# Tuning an antibody against SpoVG

The target is the putative septation protein SpoVG from Heliobacterium modesticaldum. Its binding site combines the side of a helix with neighbouring strands and loops, mixing hydrophobic and charged surface.

Target sequence: MTITDVRVRKVNLEGKMKAIVSVTFDNAFVVHDVKVVEGQKGLFVAMPSRRTPEGEYRDIAHPISAKAREQISVAVLNAYQEALASAIA

Starting antibody Fv: VH: EVQLVQSGAEVKKPGESLKISCKGSGYISTKYNTGWVRQMPGKGLEWMGDIQLGNSNKYYSEKFKVQVTISADKSISTAYLQWSSLKASDTAMYYCARYYVFAQQLFIYWGQGTLVTVSS VL: DIVMTQTPLSLSVTPGQPASISCRSSQSLVQIFGKSRLHWYLQKPGQSPQLLIYEVNRPEEGVPDRFSGSGSGTDFTLKISRVEAEDVGVYYCMQGAGKHNTFGQGTKVEIK

All structures and binding outcomes here are computed predictions, not measurements. Numbering is sequential along each chain, and antibody residues are marked heavy or light.

Initially, the heavy chain meets target Lys41 and the helix around Glu70, while the light chain reaches target Val37, Glu56, Asp59 and Arg69. Each round mutates the incumbent, the best design so far, and mutations carry forward only when the variant replaces it.

## Round 1

Is the heavy Phe102Gly + light Arg58Lys variant a poorer binder than the incumbent?

Result: No, it is predicted to bind better and becomes the incumbent. Heavy Phe102, in CDR-H3, rests against target Leu43, Ser73 and Leu77, which glycine only grazes. Light Lys58 preserves the salt bridge to target Asp59. Removing the ring may let the loop settle closer, but neither mutation is tested alone.

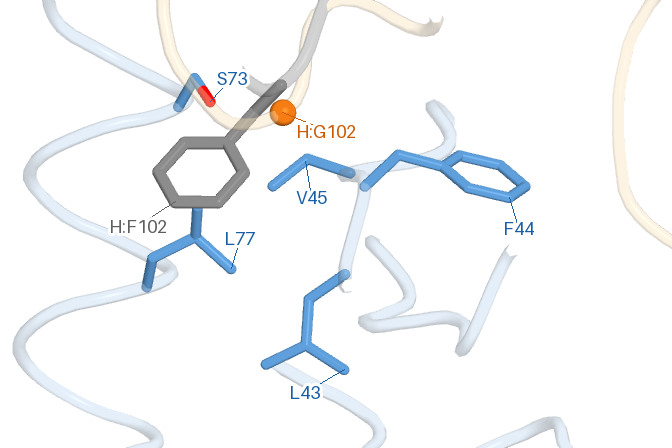
Heavy Phe102Gly near target Leu43, Val45, Ser73 and Leu77, with the old side chain gray, the new residue orange and the target blue. These views use one predicted model apiece and draw its polar contacts as dashes; the text counts only contacts that most of the models share.

## Round 2

How would you describe the impact of light Gln31Ala + Gly34Arg + Lys99Ile on binding?

Result: Strongly negative, the prediction suggests. Beforehand, light Gln31 and Gly34 skim target Tyr57, and light Lys99 makes a backbone hydrogen bond to target Lys41. The variant cannot be placed reliably, so contacts cannot explain the loss.

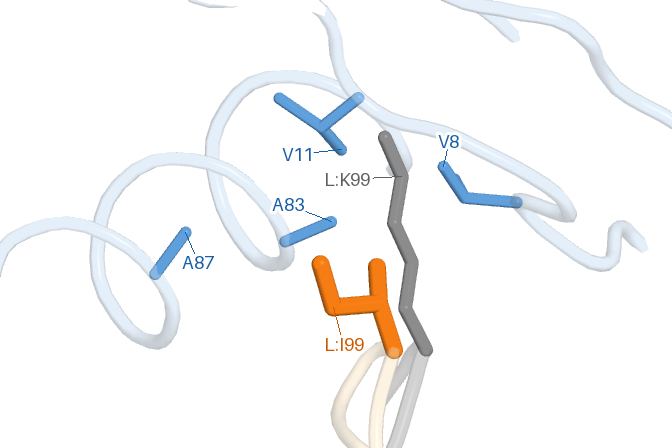
Light Lys99Ile, with the old binder overlaid on the new pose, and target Val8, Val11, Ala83 and Ala87.

## Round 3

Is binding lower or higher after light Phe33Leu + Glu61Ser?

Result: Probably lower, as modelled. Light position 33 trades packing against target Val37 for target Lys35, while light Ser61 adds a main-chain hydrogen bond with target Ile64. The antibody shifts, and light Ser36 and Ser72 lose target Glu56, which may outweigh the gains.

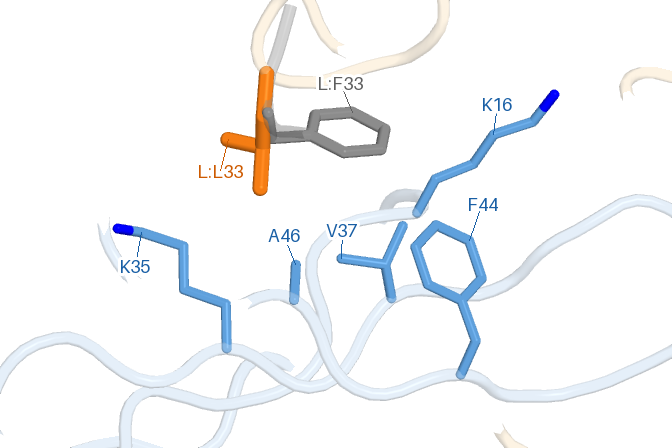
Light Phe33Leu near target Lys35, Val37 and Phe44.

## Round 4

If we swap in light Ile32Leu + Lys35Pro, does the antibody hold on any differently?

Result: Not really; the predicted hold is as before. Light position 32 exchanges a backbone hydrogen bond to target Tyr57 for packing. Proline lies against target Asp59 as lysine does, suggesting that this contact needs no positive charge.

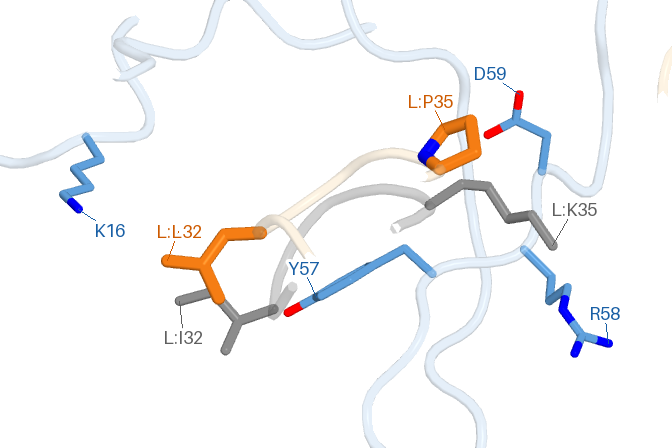
Light Ile32Leu + Lys35Pro beside target Tyr57, Arg58 and Asp59.

## Round 5

Would heavy Ile28Lys + light Val30Arg + light Ala97Asp make a stronger or weaker candidate?

Result: Neither; it seems equivalent in the model. Light Arg30 gains a salt bridge to target Glu56, but light Ser36 loses its hydrogen bond there, possibly an even trade. The other mutated positions contribute little contact before or after.

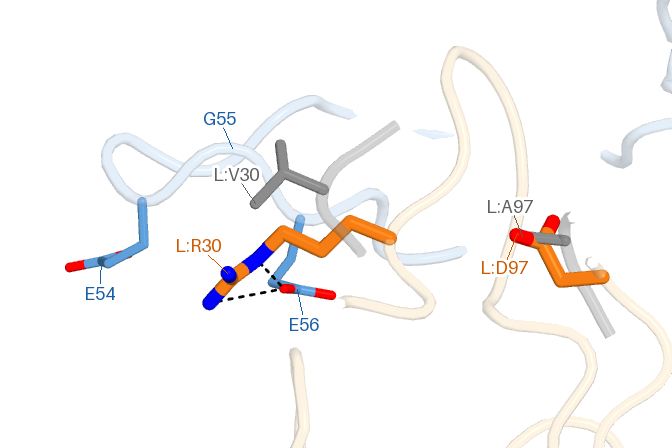
Light Val30Arg + Ala97Asp with target Glu54, Gly55 and Glu56.

## Round 6

If built, would heavy Ile28Tyr + heavy Tyr59Glu + light Glu61Val + light Gly98Leu beat the incumbent?

Result: It is predicted to fall far short. In the incumbent, heavy Tyr59 and light Gly98 border target Lys41, and light Glu61 meets target Ser65. Losing a ring and adding bulk near that lysine could spoil the fit, but no dependable pose emerges to show a cause.

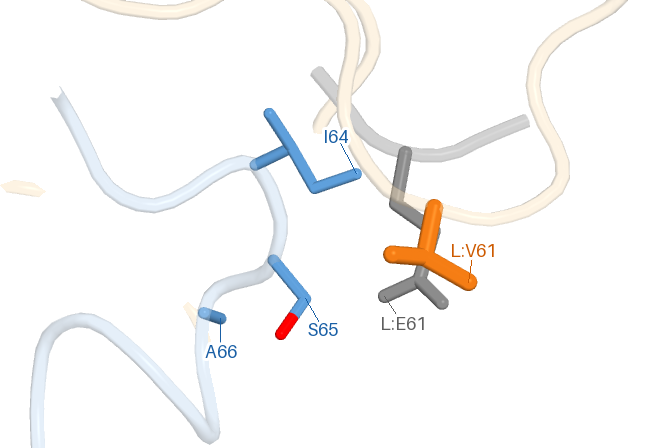
Light Glu61Val with target Ile64, Ser65 and Ala66.

## Round 7

Is the heavy Lys31Tyr + heavy Val101Ala + light Gly34Arg + light Lys35Pro variant a poorer binder than the incumbent?

Result: No, it is a better predicted binder, and all four mutations carry forward. Heavy Tyr31 turns a marginal contact into packing against target Leu77 and a hydrogen bond to Asn78. Light Arg34 reaches target Phe44, which glycine does not. Heavy Ala101 stays peripheral, and light Pro35 retains target Asp59. The newly covered hydrophobic surface plausibly helps, though the credit cannot be divided.

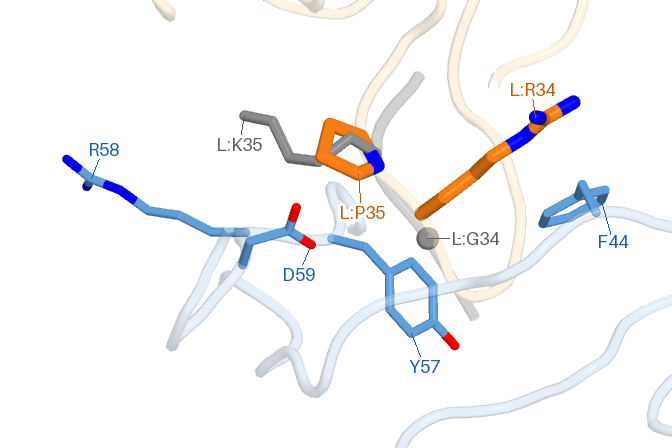
Light Gly34Arg + Lys35Pro near target Phe44, Tyr57 and Asp59.

## Round 8

How would you describe the impact of light Gln31Met + Arg34Tyr + Glu60Tyr?

Result: Most likely negligible, by prediction. Light Tyr34 keeps target Phe44 and adds Val37, whereas light Tyr60 gives up the salt bridge to target Arg69. Light position 31 remains marginal. Better packing may offset the lost charge pair.

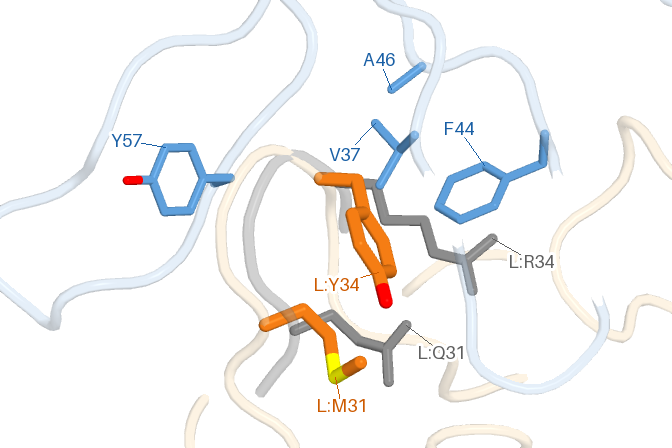
Light Gln31Met + Arg34Tyr near target Val37, Phe44 and Tyr57.

## Round 9

Is binding lower or higher after heavy Gln52Asn + Tyr100Met + Gln105Gly?

Result: Neither; computed binding is essentially the same. Heavy positions 52 and 105 let go of target Lys41. Heavy Met100 still covers target Glu70 and Ser73 but loses Val74. New contacts, including heavy Tyr31 against that valine, may compensate.

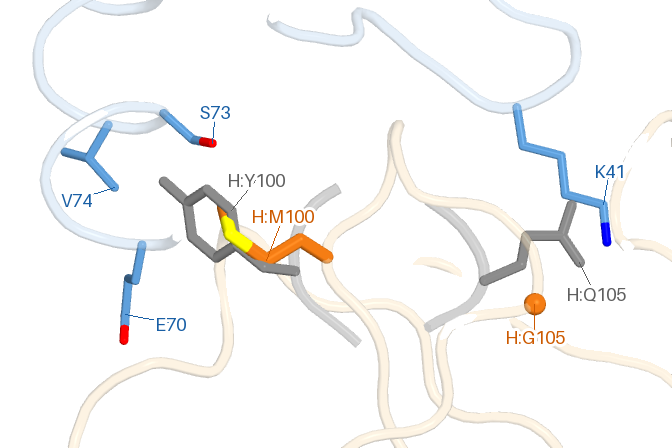
Heavy Tyr100Met + Gln105Gly with target Lys41, Glu70, Ser73 and Val74.

## Round 10

If we swap in light Gln31Ala + Phe33Tyr + Lys99Ile, does the antibody hold on any differently?

Result: Yes, it is predicted to hold slightly better and becomes the incumbent. Light Ile99 packs against target Gln40 and Lys41, with backbone hydrogen bonds to both, whereas lysine bonds only to Lys41. Removing a positive charge beside that target lysine may also help. Light Tyr33 keeps target Met17, Lys35 and Val37, and light Ala31 stays marginal.

The incumbent now contains every mutation from round 2, so their effect appears to depend on the surrounding sequence.

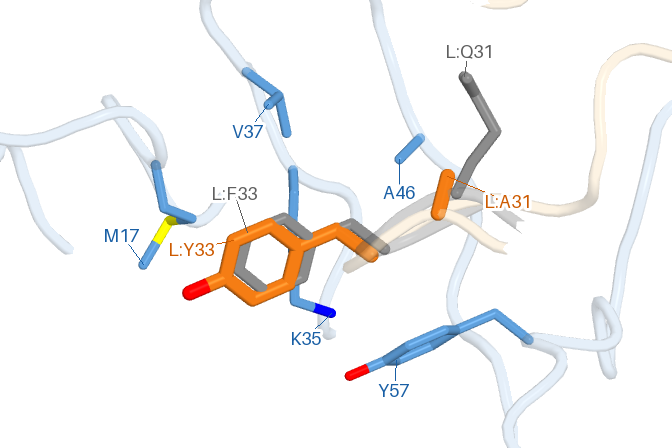
Light Gln31Ala + Phe33Tyr near target Met17, Lys35, Val37 and Tyr57.

## Round 11

Would heavy Tyr32His + light Ile32Glu make a stronger or weaker candidate?

Result: Neither; the two are modelled as equivalent. Histidine preserves tyrosine's hydrogen bond to target Glu70, and glutamate lies against target Tyr57 as isoleucine does. Each replacement seems to do its predecessor's job.

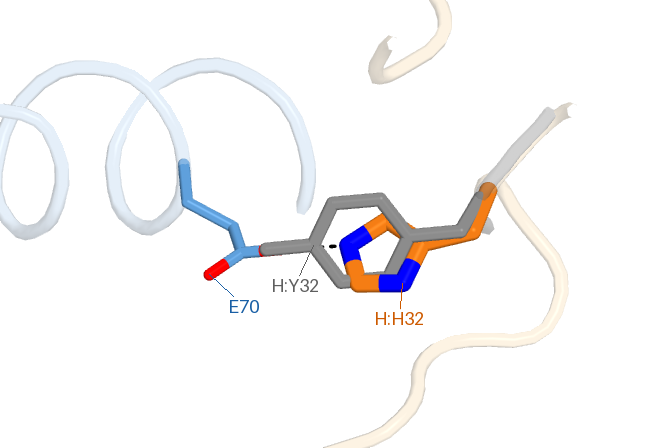
Heavy Tyr32His beside target Glu70.

## Round 12

If built, would heavy Gln104Met + light Lys58Tyr beat the incumbent?

Result: Probably not; they are expected to be even. Light Tyr58 replaces the salt bridge to target Asp59 with hydrogen bonds and adds packing against target Arg58, apparently a fair substitute. Heavy position 104 loses only a faint contact with target Phe44.

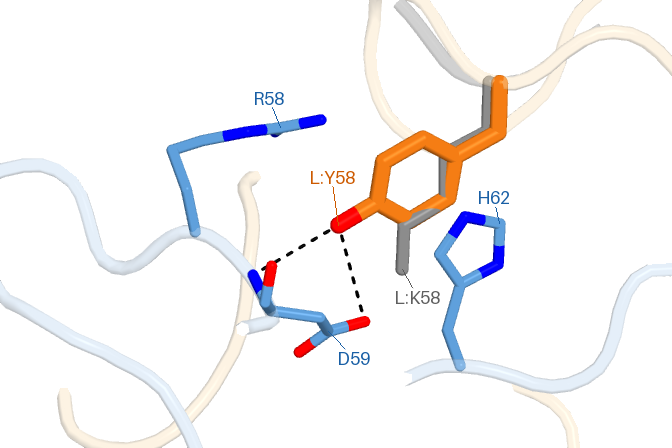
Light Lys58Tyr beside target Arg58, Asp59 and His62.

## Round 13

Is the heavy Tyr99Glu + light Ser36Lys variant a poorer binder than the incumbent?

Result: Yes, it is predicted to be poorer. Light Lys36 converts a hydrogen bond with target Glu56 into a salt bridge, but also brings positive charge close to target Arg58. Heavy position 99 loses its slight contact with target Lys41. Repulsion may contribute, as may the loss of hydrogen bonds from heavy Tyr32 to target Glu70 and heavy Gly102 to target Val45.

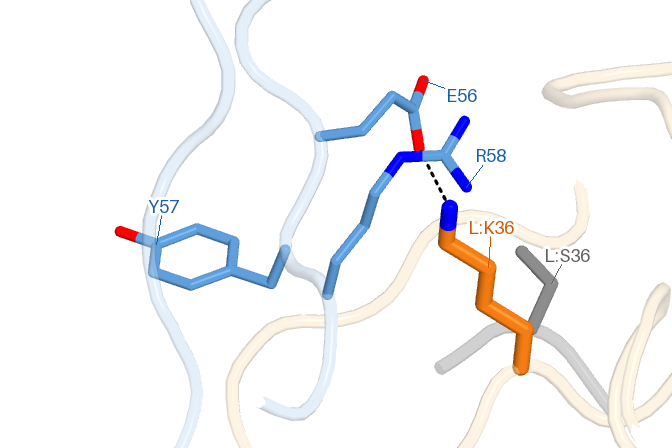
Light Ser36Lys near target Glu56, Tyr57 and Arg58.

## Round 14

How would you describe the impact of heavy Gly102Met + light Val30Arg?

Result: Negative, according to the prediction. Heavy Met102 presses against target Phe44, Ser73 and Leu77 but forfeits glycine's main-chain hydrogen bond with target Val45. Light Arg30 adds a salt bridge to target Glu56, as in the neutral round 5. Together with round 1, this suggests that bulk at heavy 102 is unfavorable, without isolating it.

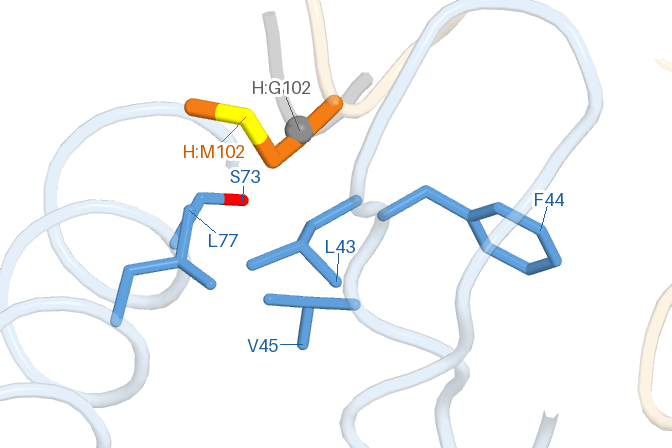
Heavy Gly102Met among target Phe44, Val45, Ser73 and Leu77.

## Round 15

Is binding lower or higher after heavy Gln52Asp + light Asn57Ser?

Result: Neither; predicted binding hardly changes. Both positions are peripheral in the incumbent. Heavy Asp52 forms no lasting contact with target Lys41 despite its opposite charge, and light Ser57, like asparagine, only brushes target Arg58.

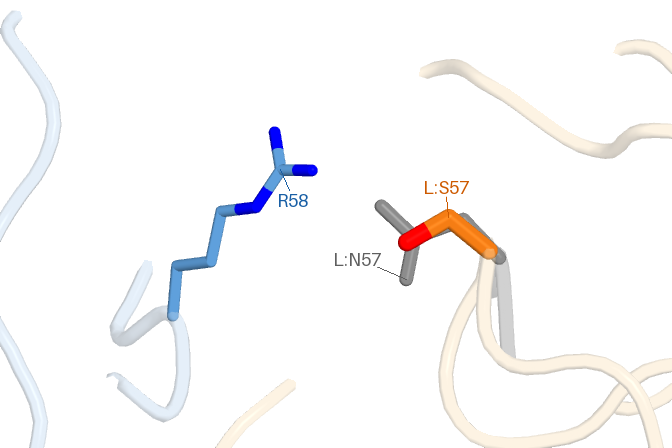
Light Asn57Ser near target Arg58.

## Round 16

If we swap in heavy Ile28Thr + heavy Ser29Phe + light Ile32Glu + light Gly98Ser, does the hold change?

Result: Not really; it is modelled much as before. Neither heavy position engages the target steadily in either form. Light Glu32 maintains packing against target Tyr57, and light Ser98 remains at the fringe of target Gln40 and Lys41.

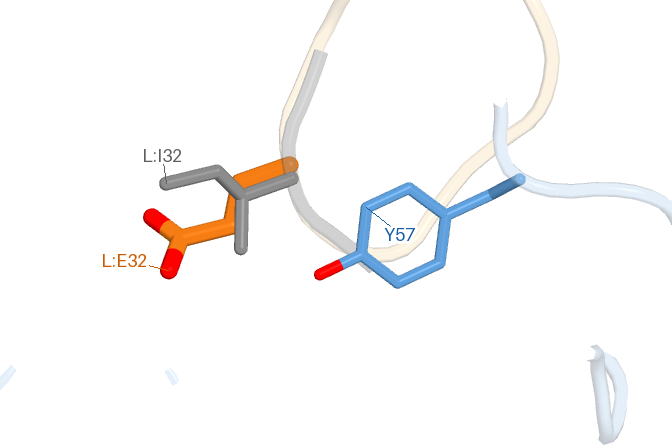
Light Ile32Glu beside target Tyr57.

## Round 17

Would light Ile32Ser + Tyr33Phe make a stronger or weaker candidate?

Result: Neither; predicted binding seems equivalent. The smaller light Ser32 largely releases target Tyr57, while light Phe33 keeps target Met17 and Val37 but not Lys35. New heavy-chain contacts with target Lys41, Glu70 and Ser73 may balance these losses.

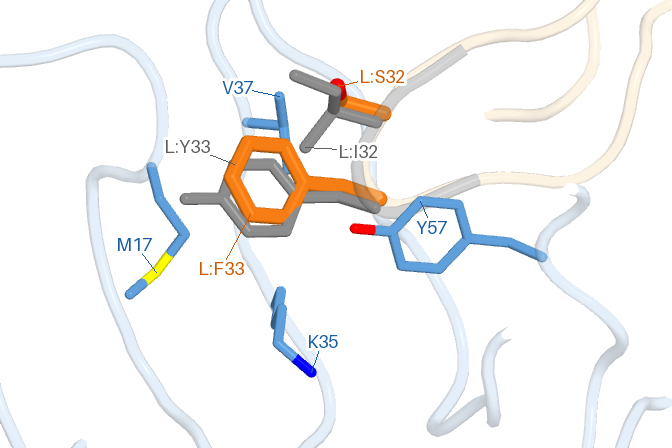
Light Ile32Ser + Tyr33Phe near target Met17, Lys35, Val37 and Tyr57.

## Round 18

If built, would heavy Gln52Asn + light Val30Arg + light Asn57Ser + light Glu60Phe beat the incumbent?

Result: No, it is expected to fall short. Light Phe60 abandons the salt bridge to target Arg69 for packing against Ala66, while heavy 52 and light 57 lose faint contacts. Light Arg30 pairs with target Glu56, but heavy Gly102 loses target Val45, and light Tyr33 loses target Met17 and Lys35. Since round 8 tolerates losing the same salt bridge, the combined losses are a likelier explanation.

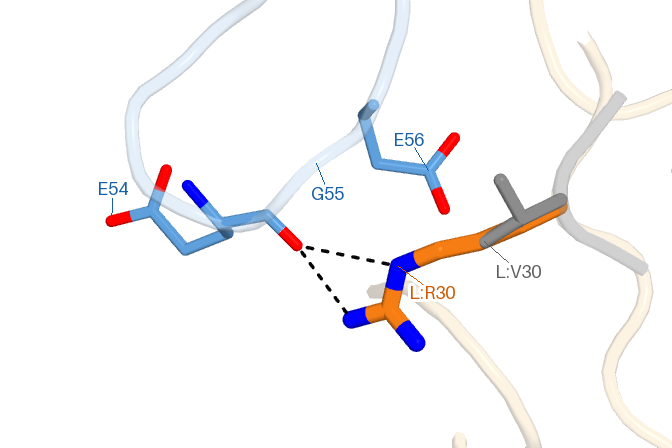
Light Val30Arg near target Glu54, Gly55 and Glu56.

## What SpoVG wants from a binder

The best design comes from round 10 and is predicted to bind far better than the start, with a confidently modelled interface. It carries heavy Lys31Tyr + Val101Ala + Phe102Gly and light Gln31Ala + Phe33Tyr + Gly34Arg + Lys35Pro + Arg58Lys + Lys99Ile.

Final sequence: VH: EVQLVQSGAEVKKPGESLKISCKGSGYISTYYNTGWVRQMPGKGLEWMGDIQLGNSNKYYSEKFKVQVTISADKSISTAYLQWSSLKASDTAMYYCARYYAGAQQLFIYWGQGTLVTVSS VL: DIVMTQTPLSLSVTPGQPASISCRSSQSLVAIYRPSRLHWYLQKPGQSPQLLIYEVNKPEEGVPDRFSGSGSGTDFTLKISRVEAEDVGVYYCMQGAGIHNTFGQGTKVEIK

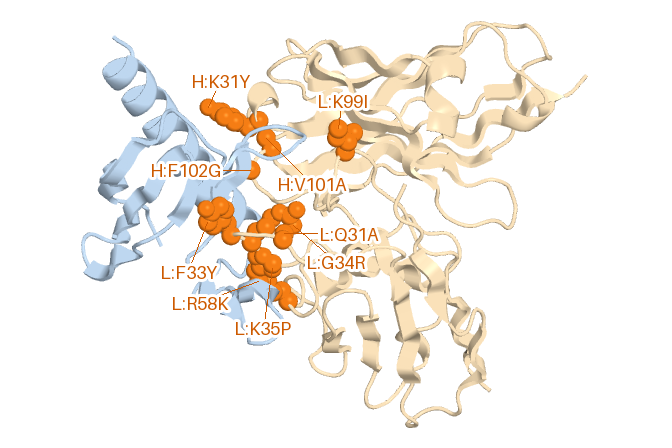
The final complex, with the target pale blue, the antibody pale orange and side chains that differ from the start as orange spheres.

Along the target helix, the predictions favor tyrosine at heavy 31, a hydrogen-bonding ring at heavy 32 and a large side chain at heavy 100. At heavy 102 they favor glycine, whose backbone can pair with target Val45. Around target Lys41, the preferred arrangement combines acidic heavy Asp50, aromatic heavy Tyr59 and hydrophobic light Ile99.

Across the strands, they favor an aromatic residue at light 33 against target Met17 and Val37, and arginine or tyrosine at light 34 over target Phe44. Light 58 can meet target Asp59 through charge or hydrogen bonds. Light Ser36 suits target Glu56, and light Glu60 suits target Arg69, although neither contact appears indispensable. Light 32 and heavy 28 tolerate variety.

The predictions caution against bulk at heavy 102, lysine at light 36, extensive remodelling around target Lys41 and, less certainly, leucine at light 33. No variant that adds a salt bridge to target Glu56 improves predicted binding. Because every round combines mutations, these preferences are inferences and may change with the surrounding sequence.